# Reading an antibody interface with SdhE, change by change

The target is the FAD assembly factor SdhE from Gammaproteobacteria.

Target sequence: MEPDSRTRWRCRRGMLENDWLLGQFLAQGYAQLDQEGRDAFERLLDYPDNVLLDVVMGRQTTVDDGIARLVPAIRAAAQAAPAP

Starting antibody Fv, numbered sequentially along each chain: VH: QVQLQQSGPRLVRPSQTLSLTCAISGDSVNAEGVAWSWIRQSPSRGLEWLGRTAYRSTWRNDYAVSVKSRITVNPDTSRNQFTLQLNSVTPEDTALYYCARMNADDDAFDIWGQGTLVTVSS VL: QSALTQPASVSGSPGQSITISCTGTSSDGGIMWPVSWYQQHPDKAPKVLLYEDSERPSGVSSRFSGSKSGNTASLTISGLQAEDQADYHCSSYALGLGEVFGGGTKLTVL

Predicted complex (target, then binder):
């Protein structure tokens, strides 16, 4: 299922690292999510930018199991991006 | 048909706050699927997006990095309008200011206000 | 400095086709977000011509077409007419900066 417009806008953080990570995941991984995955993604987007980045990069753990399961998919989409 | 009507002062002194209002007819400021934006235009910088407010279940504001520390965009559902406040202005903030509706599904500014030329000078 | 680069000016004769480019910087990985295009006549607000890289709103002539390949979006105007003389702006999202516009292109119809 493709992201709706609200989700796309919530991924536009004005912070280079988060914009790149979330943008790559929207392009390459989001459509594969089931409803539980999509709900967890929306909760991840509720995090402040620095917390979101630290959780995705593995610098901080999250108590939200749904978000924790997303982290590998988000990182994988970013690593699969074509080099500039 | 959706129309945006701008109002506000045209002369602002340096260090003061620039305040502009955009009144909406034919749509609602809390309509889902749209965002309400401020954009300015100057000869030296061209068109420059400043920020937006959008409603889906709750309000979200997003601001351009260049003005993020000085800007507030506020919706007002009772008057069906939204406002720009830009603090601590300098002559570099002199520009033609537009409000615009962004259609979220298209990622496009599809309705624009008439423009307000704001001069910042002593 | 804009994250989207457009030529400052282009010109063409009535009936010809012209193309205006809009190029993202290589540091942002290209233009990964959709591009929109706006026409602006003197003393008027911009008007949307294209969205989602190539889609035309209702009421916009099919003489206006768009494409995107890699890091560059293009607006093509075929069958140039005198009324096409205007400024043209591209817009997209720039990583780490927000919504951005290109510097604008002045089209002169000779």
């Amino acid at each position: 299922m493709e992201p709706d417009s609200r989700t796309r806008w919530r991924c536009r953080r004005g912070m280079l690292e988060n914009d790149w990570l979330l943008g790559q995941f929207l392009a390459q991984g989001y459509a594969q999510l089931d409803q539980e995955g999509r709900d967890a993604f929306e909760r991840l987007l509720d995090y402040p930018d620095n917390v979101l980045l630290d959780v995705v990069m593995g610098r901080q753990t999250t108590v939200d199991d749904g978000i924790a399961r997303l982290v590998p998919a988000i990182r994988a989409a970013a690593q699969a991006a074509p080099a500039p | 048909q959706v129309q945006l009507q701008q109002s506000g002062p045209r002369l602002v002194r340096p260090s003061q706050t620039l305040s502009l209002t955009c009144a909406i007819s034919g749509d609602s400021v809390n309509a889902e699927g749209v965002a309400w934006s401020w954009i300015r235009q100057s000869p030296s910088r061209g068109l420059e997006w400043l920020g937006r407010t959008a409603y889906r279940s709750t309000w979200r504001n997003d601001y351009a990095v260049s003005v993020k520390s000085r800007i507030t965009v506020n919706p007002d559902t009772s008057r069906n309008q939204f406002t720009l406040q830009l603090n601590s202005v300098t002559p570099e903030d002199t520009a033609l200011y537009y409000c615009a509706r962004m259609n979220a599904d298209d990622d496009a500014f599809d309705i624009w206000g008439q423009g307000t030329l704001v001069t910042v000078s002593s | 400095q804009s994250a989207l680069t457009q030529p400052a000016s282009v010109s063409g004769s009535p009936g010809q086709s012209i193309t205006i480019s809009c190029t993202g910087t290589s540091s942002d990985g290209g233009i990964m977000w959709p591009v929109s295009w706006y026409q602006q006549h003197p003393d008027k607000a911009p008007k949307v011509l294209l969205y989602e890289d190539s889609e035309r709103p209702s009421g916009v002539s099919s003489r206006f077409s768009g494409s995107k390949s890699g890091n560059t979006a293009s607006l093509t105007i075929s069958g140039l007419q005198a009324e096409d003389q205007a400024d043209y702006h591209c817009s997209s999202y720039a990583l780490g900066l927000g919504e951005v516009f290109g510097g604008g292109t002045k089209l002169t119809v000779l």

All structures and binding outcomes here are computational estimates, and none has been measured.

## The VL CDR3 loop and the VH residues around target Trp9

VL Gly96 hydrogen bonds through its backbone to target Asp19. What happens on changing Gly96 to Glu?

Prediction: The change is expected to reduce affinity, so the starting design remains the baseline. The mutant cannot be placed reliably on SdhE, perhaps because its new negative charge repels target Asp19.

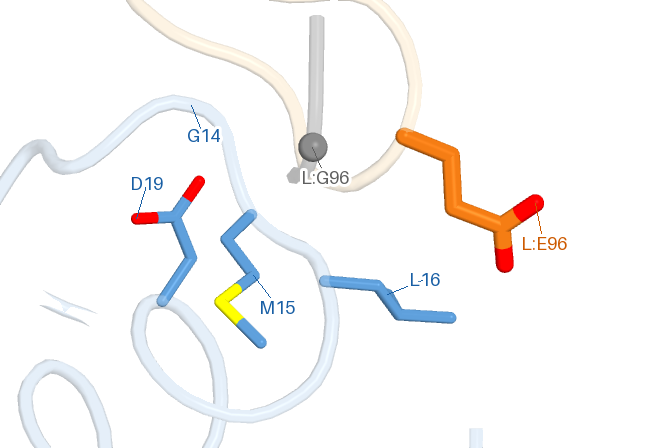
VL Gly96 to Glu, with the old residue gray, the new one orange, and target Gly14, Met15, Leu16 and Asp19 blue. These views use one predicted model apiece and draw its polar contacts as dashes; the text follows the consensus of the predictions, so the two can differ.

VL Ala94 only grazes target Asp19. What about Ala94 to Tyr?

Prediction: Modelled binding is about the same, and the baseline keeps Ala. The antibody shifts, trading some VH contacts for others, but the tyrosine finds no consistent partner.

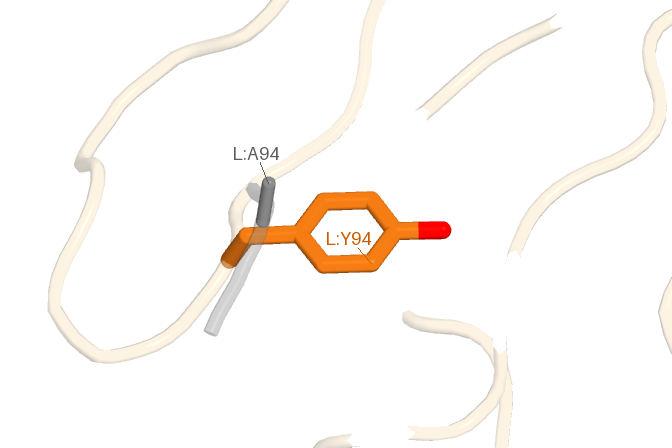
VL Ala94 to Tyr, with the baseline overlaid on the new pose and no target residue close enough to draw.

VH Ala35 rests against target Trp9. VL Tyr93 touches target Arg12 and Asp19, and hydrogen bonds to Asp19 and the backbone of Arg13 and Gly14. How does VH Ala35 to Arg fare together with VL Tyr93 to Phe?

Prediction: This mutant is expected to be a weaker binder and is set aside. Its position is uncertain. Crowding at target Trp9 or loss of the tyrosine hydroxyl could be responsible.

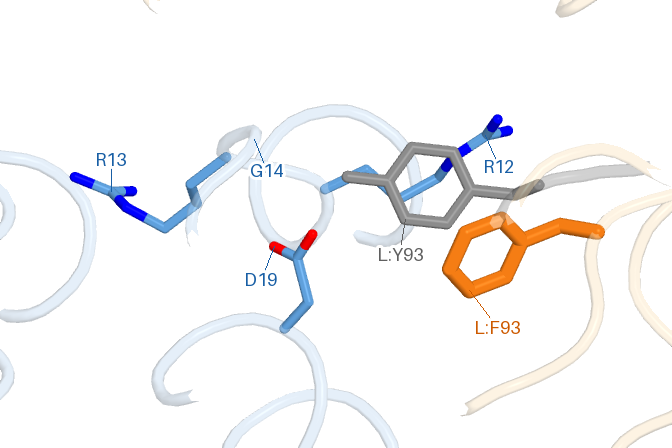
VL Tyr93 to Phe beside target Arg12, Arg13, Gly14 and Asp19.

VH Ala104 touches target Trp9 and makes a backbone hydrogen bond to target Arg8. What does Ala104 to Gly do?

Prediction: It is predicted to impair binding, so Ala stays. No dependable arrangement emerges. Glycine removes a methyl group and loosens the backbone, either of which might unsettle the loop.

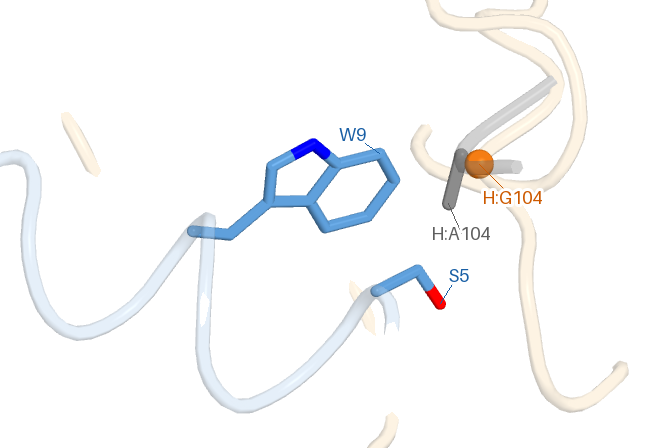
VH Ala104 to Gly, overlaid on the baseline pose near target Ser5 and Trp9.

What if VL Tyr93 to Phe comes alone, at that hydrogen-bonding site beside target Arg13, Gly14 and Asp19?

Prediction: A weaker binder is expected, and Tyr is retained. The model cannot settle on a complex. Since Phe lacks only the hydroxyl, that group's hydrogen bonds probably help anchor this baseline.

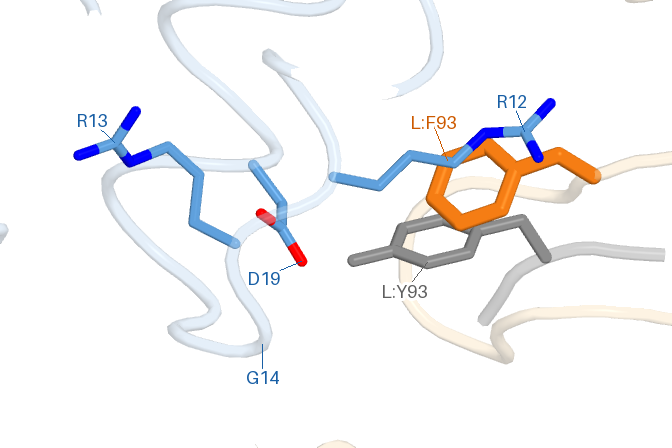
VL Tyr93 to Phe alone, with target Arg12, Arg13, Gly14 and Asp19.

VL Leu95 lies against target Leu16, Asp19 and Trp20, next to the backbone bond from VL Gly96. What comes of pairing Leu95 to Val with Gly96 to Leu?

Prediction: The pair is expected to reduce affinity and is dropped. There are no trustworthy new contacts to inspect. Valine may be too short for this hydrophobic patch, although the two effects cannot be separated.

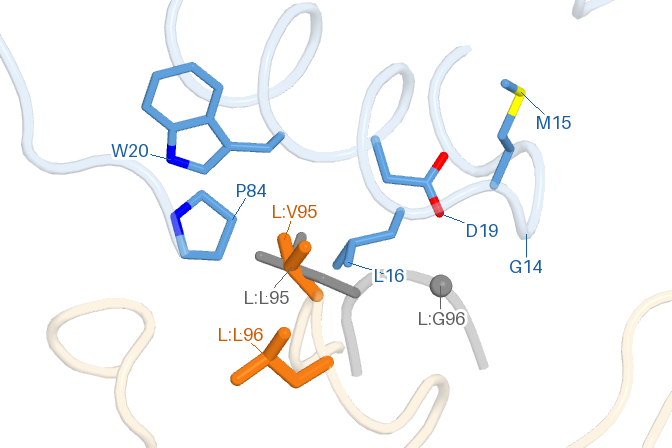
VL Leu95 to Val and Gly96 to Leu near target Leu16, Asp19 and Trp20.

## The VL loops along the target helix

VL Trp33 leans on target Arg12 and Leu26. How does Trp33 to Phe compare?

Prediction: It is predicted to improve binding, and this mutant becomes the baseline. Phe only brushes target Arg12. Elsewhere, VH Asp105 gains a hydrogen bond to target Ser5, and VH Arg52 is no longer close to the like-charged target Arg12. The smaller ring may let the other loops sit more comfortably.

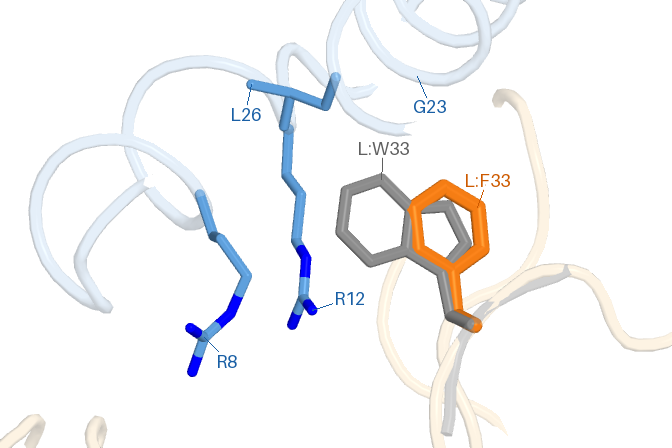
VL Trp33 to Phe among target Arg8, Arg12, Gly23 and Leu26.

VL Leu95 now contacts target Pro84 as well as Leu16, Asp19 and Trp20. What follows from Leu95 to Gln?

Prediction: This is expected to be a much weaker binder, so Leu stays. The complex is poorly defined, plausibly because a polar amide is ill suited to such an oily surface.

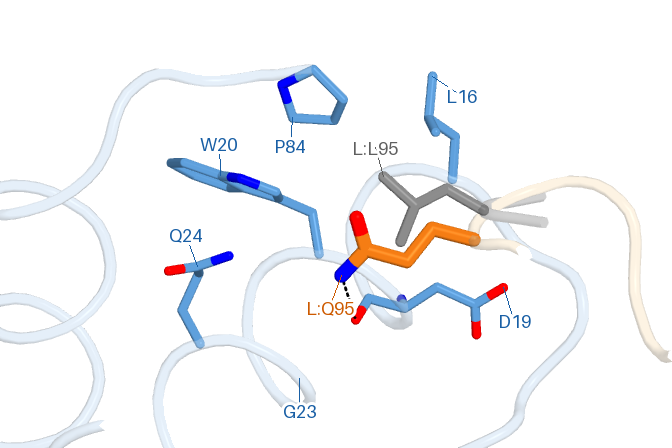
VL Leu95 to Gln with target Leu16, Asp19, Trp20, Gly23, Gln24 and Pro84.

VL Gly96 still makes its backbone bond to target Asp19. What about Gly96 to Ile?

Prediction: Expected affinity hardly moves, and the baseline keeps Gly. Ile reaches target Trp20 and Pro84 as the antibody shifts. VH Arg60 gains a salt bridge to target Asp49, but VH Asp105 loses its bond to target Ser5, and VH Arg52 again nears target Arg12. Gains and losses may cancel.

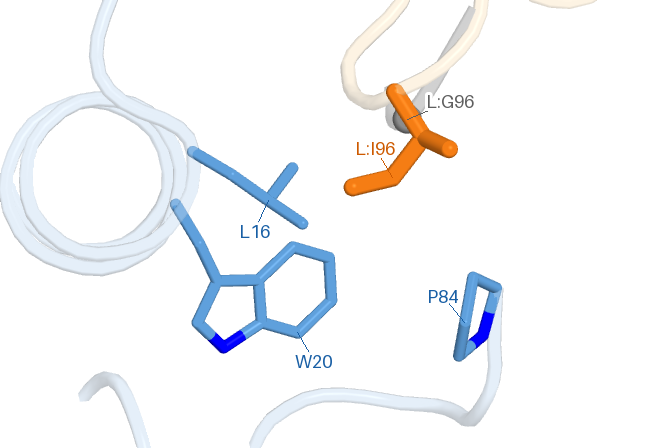
VL Gly96 to Ile near target Leu16, Trp20 and Pro84, with the baseline overlaid on the new pose.

VH Ala35 still rests against target Trp9. What if VH Ala35 to Tyr accompanies VL Gly96 to Ile?

Prediction: Together they are predicted to impair binding severely, and neither is kept. No reliable pose is found. Because Ile alone is roughly neutral, the likely cause is tyrosine crowding target Trp9.

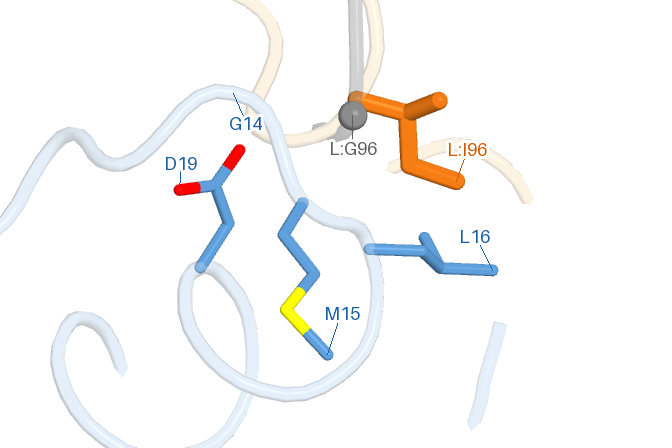
VL Gly96 to Ile from the double mutant, overlaid on the baseline pose near target Gly14, Met15, Leu16 and Asp19.

Back where VL Leu95 meets target Leu16 and Trp20 and VL Gly96 bonds to target Asp19, how do Leu95 to Val and Gly96 to Thr fare?

Prediction: They are expected to reduce affinity sharply, leaving the baseline as it is. The binding geometry is unresolved. Both Val95 mutants fare poorly, which suggests insufficient reach, though neither tests valine alone.

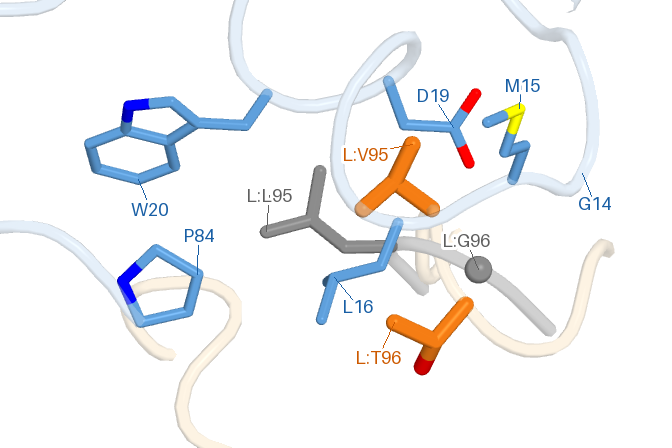
VL Leu95 to Val and Gly96 to Thr, overlaid on the baseline pose near target Leu16, Asp19 and Trp20.

## Around target Arg12 and Trp20

VL Asp28 lightly touches target Pro84, while VL Glu99 forms a salt bridge with target Arg12. What is the effect of Asp28 to Tyr plus Glu99 to Trp?

Prediction: The pair is expected to enhance affinity, and both enter the baseline. VL Tyr28 has no lasting target contact, and VL Trp99 just skims target Arg12. The antibody shifts, however: VH Arg52 hydrogen bonds to the backbone of target Arg12, and VH Arg60 pairs with target Asp49, while some other hydrogen bonds disappear. The benefit may come from this repositioning, and neither change can be credited alone.

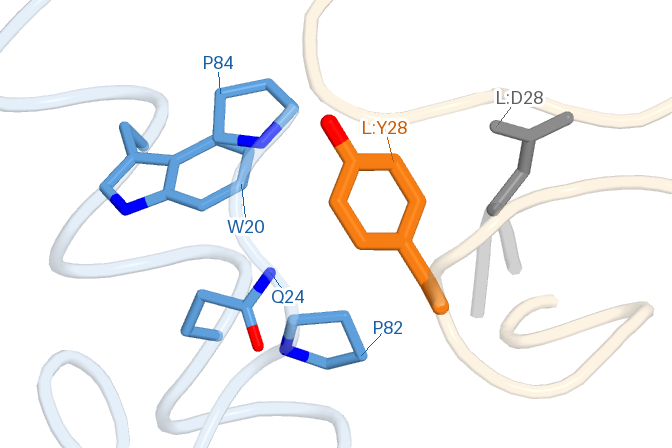
VL Asp28 to Tyr with target Trp20, Gln24, Pro82 and Pro84, the previous baseline overlaid on the new pose.

In this pose, VH Met102 has no regular target partner, and VL Leu95 lies against target Trp20, Gly23 and Gln24. What about VH Met102 to Leu with VL Leu95 to Ile?

Prediction: This mutant is expected to be a stronger binder and takes over as the baseline. VH Leu102 grazes target Trp9, while VL Ile95 keeps the same partners. A subtly better fit is possible, but the contacts do not explain the gain.

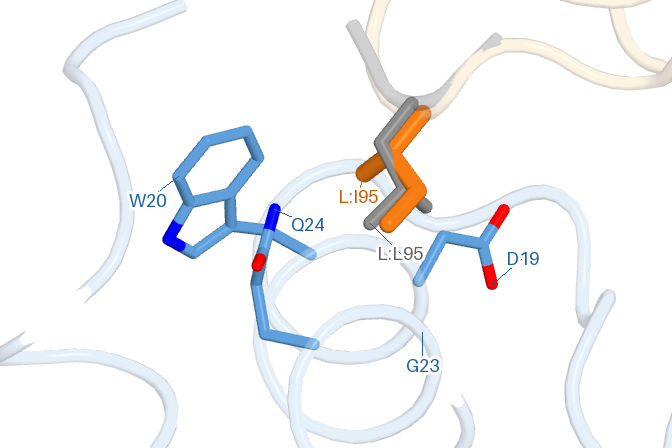
VL Leu95 to Ile beside target Asp19, Trp20, Gly23 and Gln24.

VL Gly96 no longer makes a consistent contact with SdhE. How does Gly96 to Ile behave on this baseline?

Prediction: Here it is predicted to improve binding, and it is carried forward. Ile nestles against target Leu16 and Trp20. With the backbone bond to target Asp19 already gone, it probably adds hydrophobic contact without the earlier trade-offs.

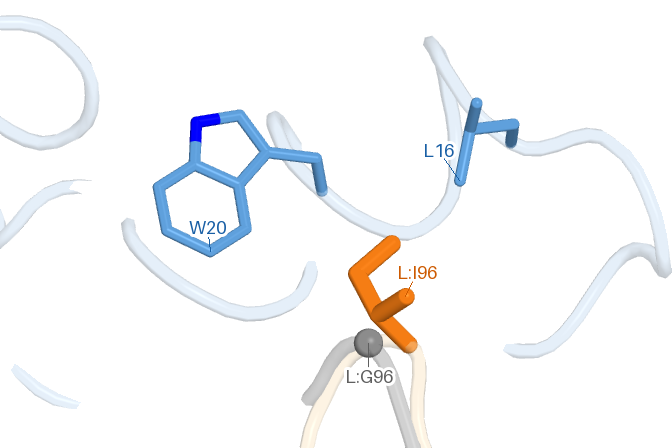
VL Gly96 to Ile with target Leu16 and Trp20.

## The loops facing target Trp9 and Arg12

VH Ala54 sits against target Trp9. What happens with Ala54 to Asp?

Prediction: The change is expected to enhance affinity and joins the baseline. Asp still touches Trp9, while nearby VH Arg56 moves its hydrogen bond from the backbone of target Arg10 to that of Arg12 and draws away from target Arg13. A negative charge may ease repulsion in this arginine-rich area.

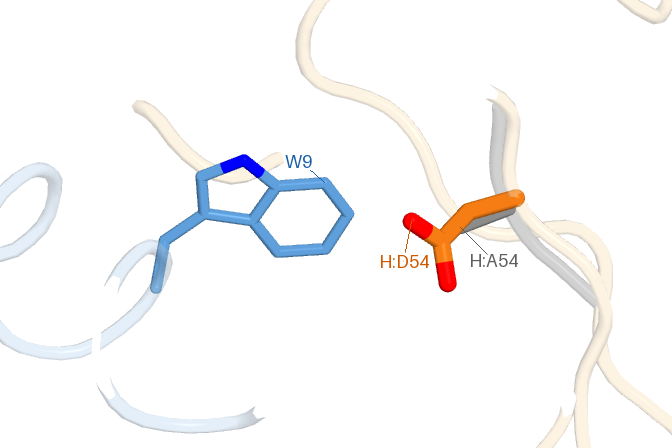
VH Ala54 to Asp beside target Trp9.

VH Asn103 has no persistent contact with the target. What does Asn103 to Ser do?

Prediction: Computed binding is essentially unchanged, so Asn remains. Ser finds no partner either, which likely explains the indifference, although VH Glu32 loses a salt bridge to target Arg6.

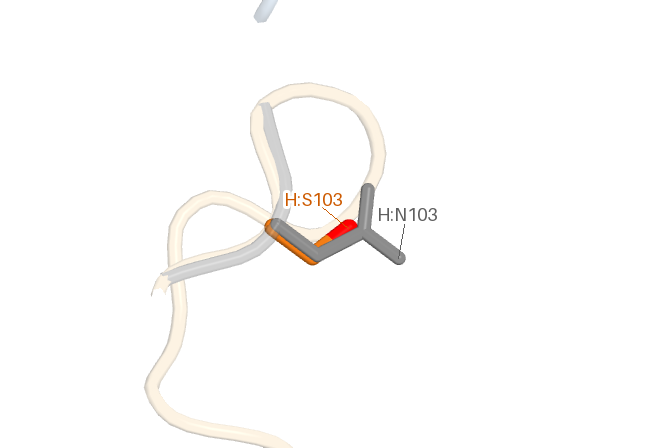
VH Asn103 to Ser, with no target residue near enough to show.

VL Tyr93 now simply rests against target Arg12. How does Tyr93 to Trp compare?

Prediction: The mutant is expected to bind about equally well, and the baseline keeps Tyr. Trp makes the same contact. With the original hydrogen bonds absent from this pose, another aromatic face seems to suffice.

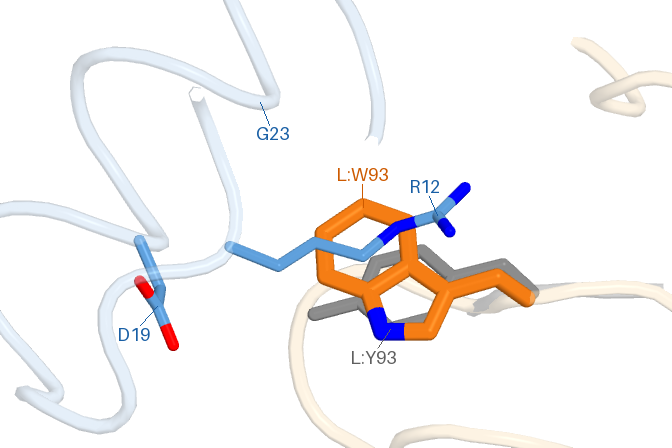
VL Tyr93 to Trp near target Arg12, Asp19 and Gly23.

## What SdhE wants from a binder

The best design combines VH Asp54 and Leu102 with VL Tyr28, Phe33, Ile95, Ile96 and Trp99. It is expected to be a much stronger binder than the start, and its interface is modelled with confidence.

Final sequence: VH: QVQLQQSGPRLVRPSQTLSLTCAISGDSVNAEGVAWSWIRQSPSRGLEWLGRTDYRSTWRNDYAVSVKSRITVNPDTSRNQFTLQLNSVTPEDTALYYCARLNADDDAFDIWGQGTLVTVSS VL: QSALTQPASVSGSPGQSITISCTGTSSYGGIMFPVSWYQQHPDKAPKVLLYEDSERPSGVSSRFSGSKSGNTASLTISGLQAEDQADYHCSSYAIILGWVFGGGTKLTVL

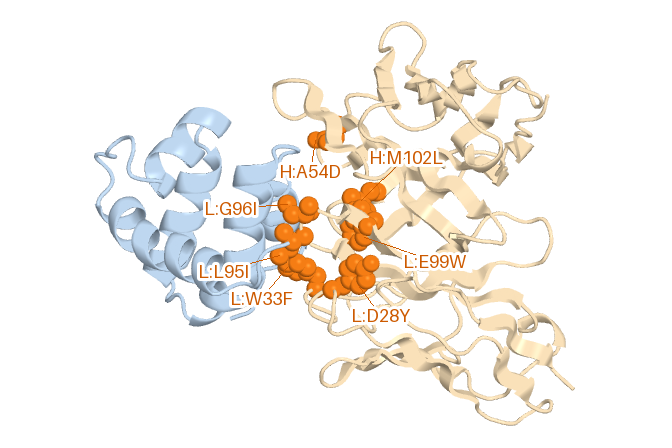
The final complex, with SdhE pale blue, the antibody pale orange, and side chains that differ from the start as orange spheres.

The predictions favor a snug cradle for target Trp9, built from VH Ala35, Asp54, Arg56, Leu102 and Ala104. They also favor sizeable hydrophobic side chains at VL 95 and 96, where isoleucines cover the patch around target Leu16 and Trp20.

The target's arginines appear to suit both rings and acids. VL Phe33 lies against target Arg8, and VL Tyr93 and Trp99 against target Arg12. Salt bridges link VH Glu32 and Asp105 to target Arg6, VH Asp107 to target Arg8 and Arg12, and VL Glu52 to target Arg8. VH Arg52, Arg56 and Arg60 add hydrogen bonds to the target backbone.

The predictions argue against Gly at VH 104, Gln at VL 95 and Glu at VL 96. Bulk at VH 35 and Val at VL 95 also look unfavorable, though they appear only in double mutants. Other preferences depend on the pose: the VL Tyr93 hydroxyl seems worth keeping while that residue hydrogen bonds to the target, and Ile at VL 96 is favored once it can reach the hydrophobic patch without costing other contacts.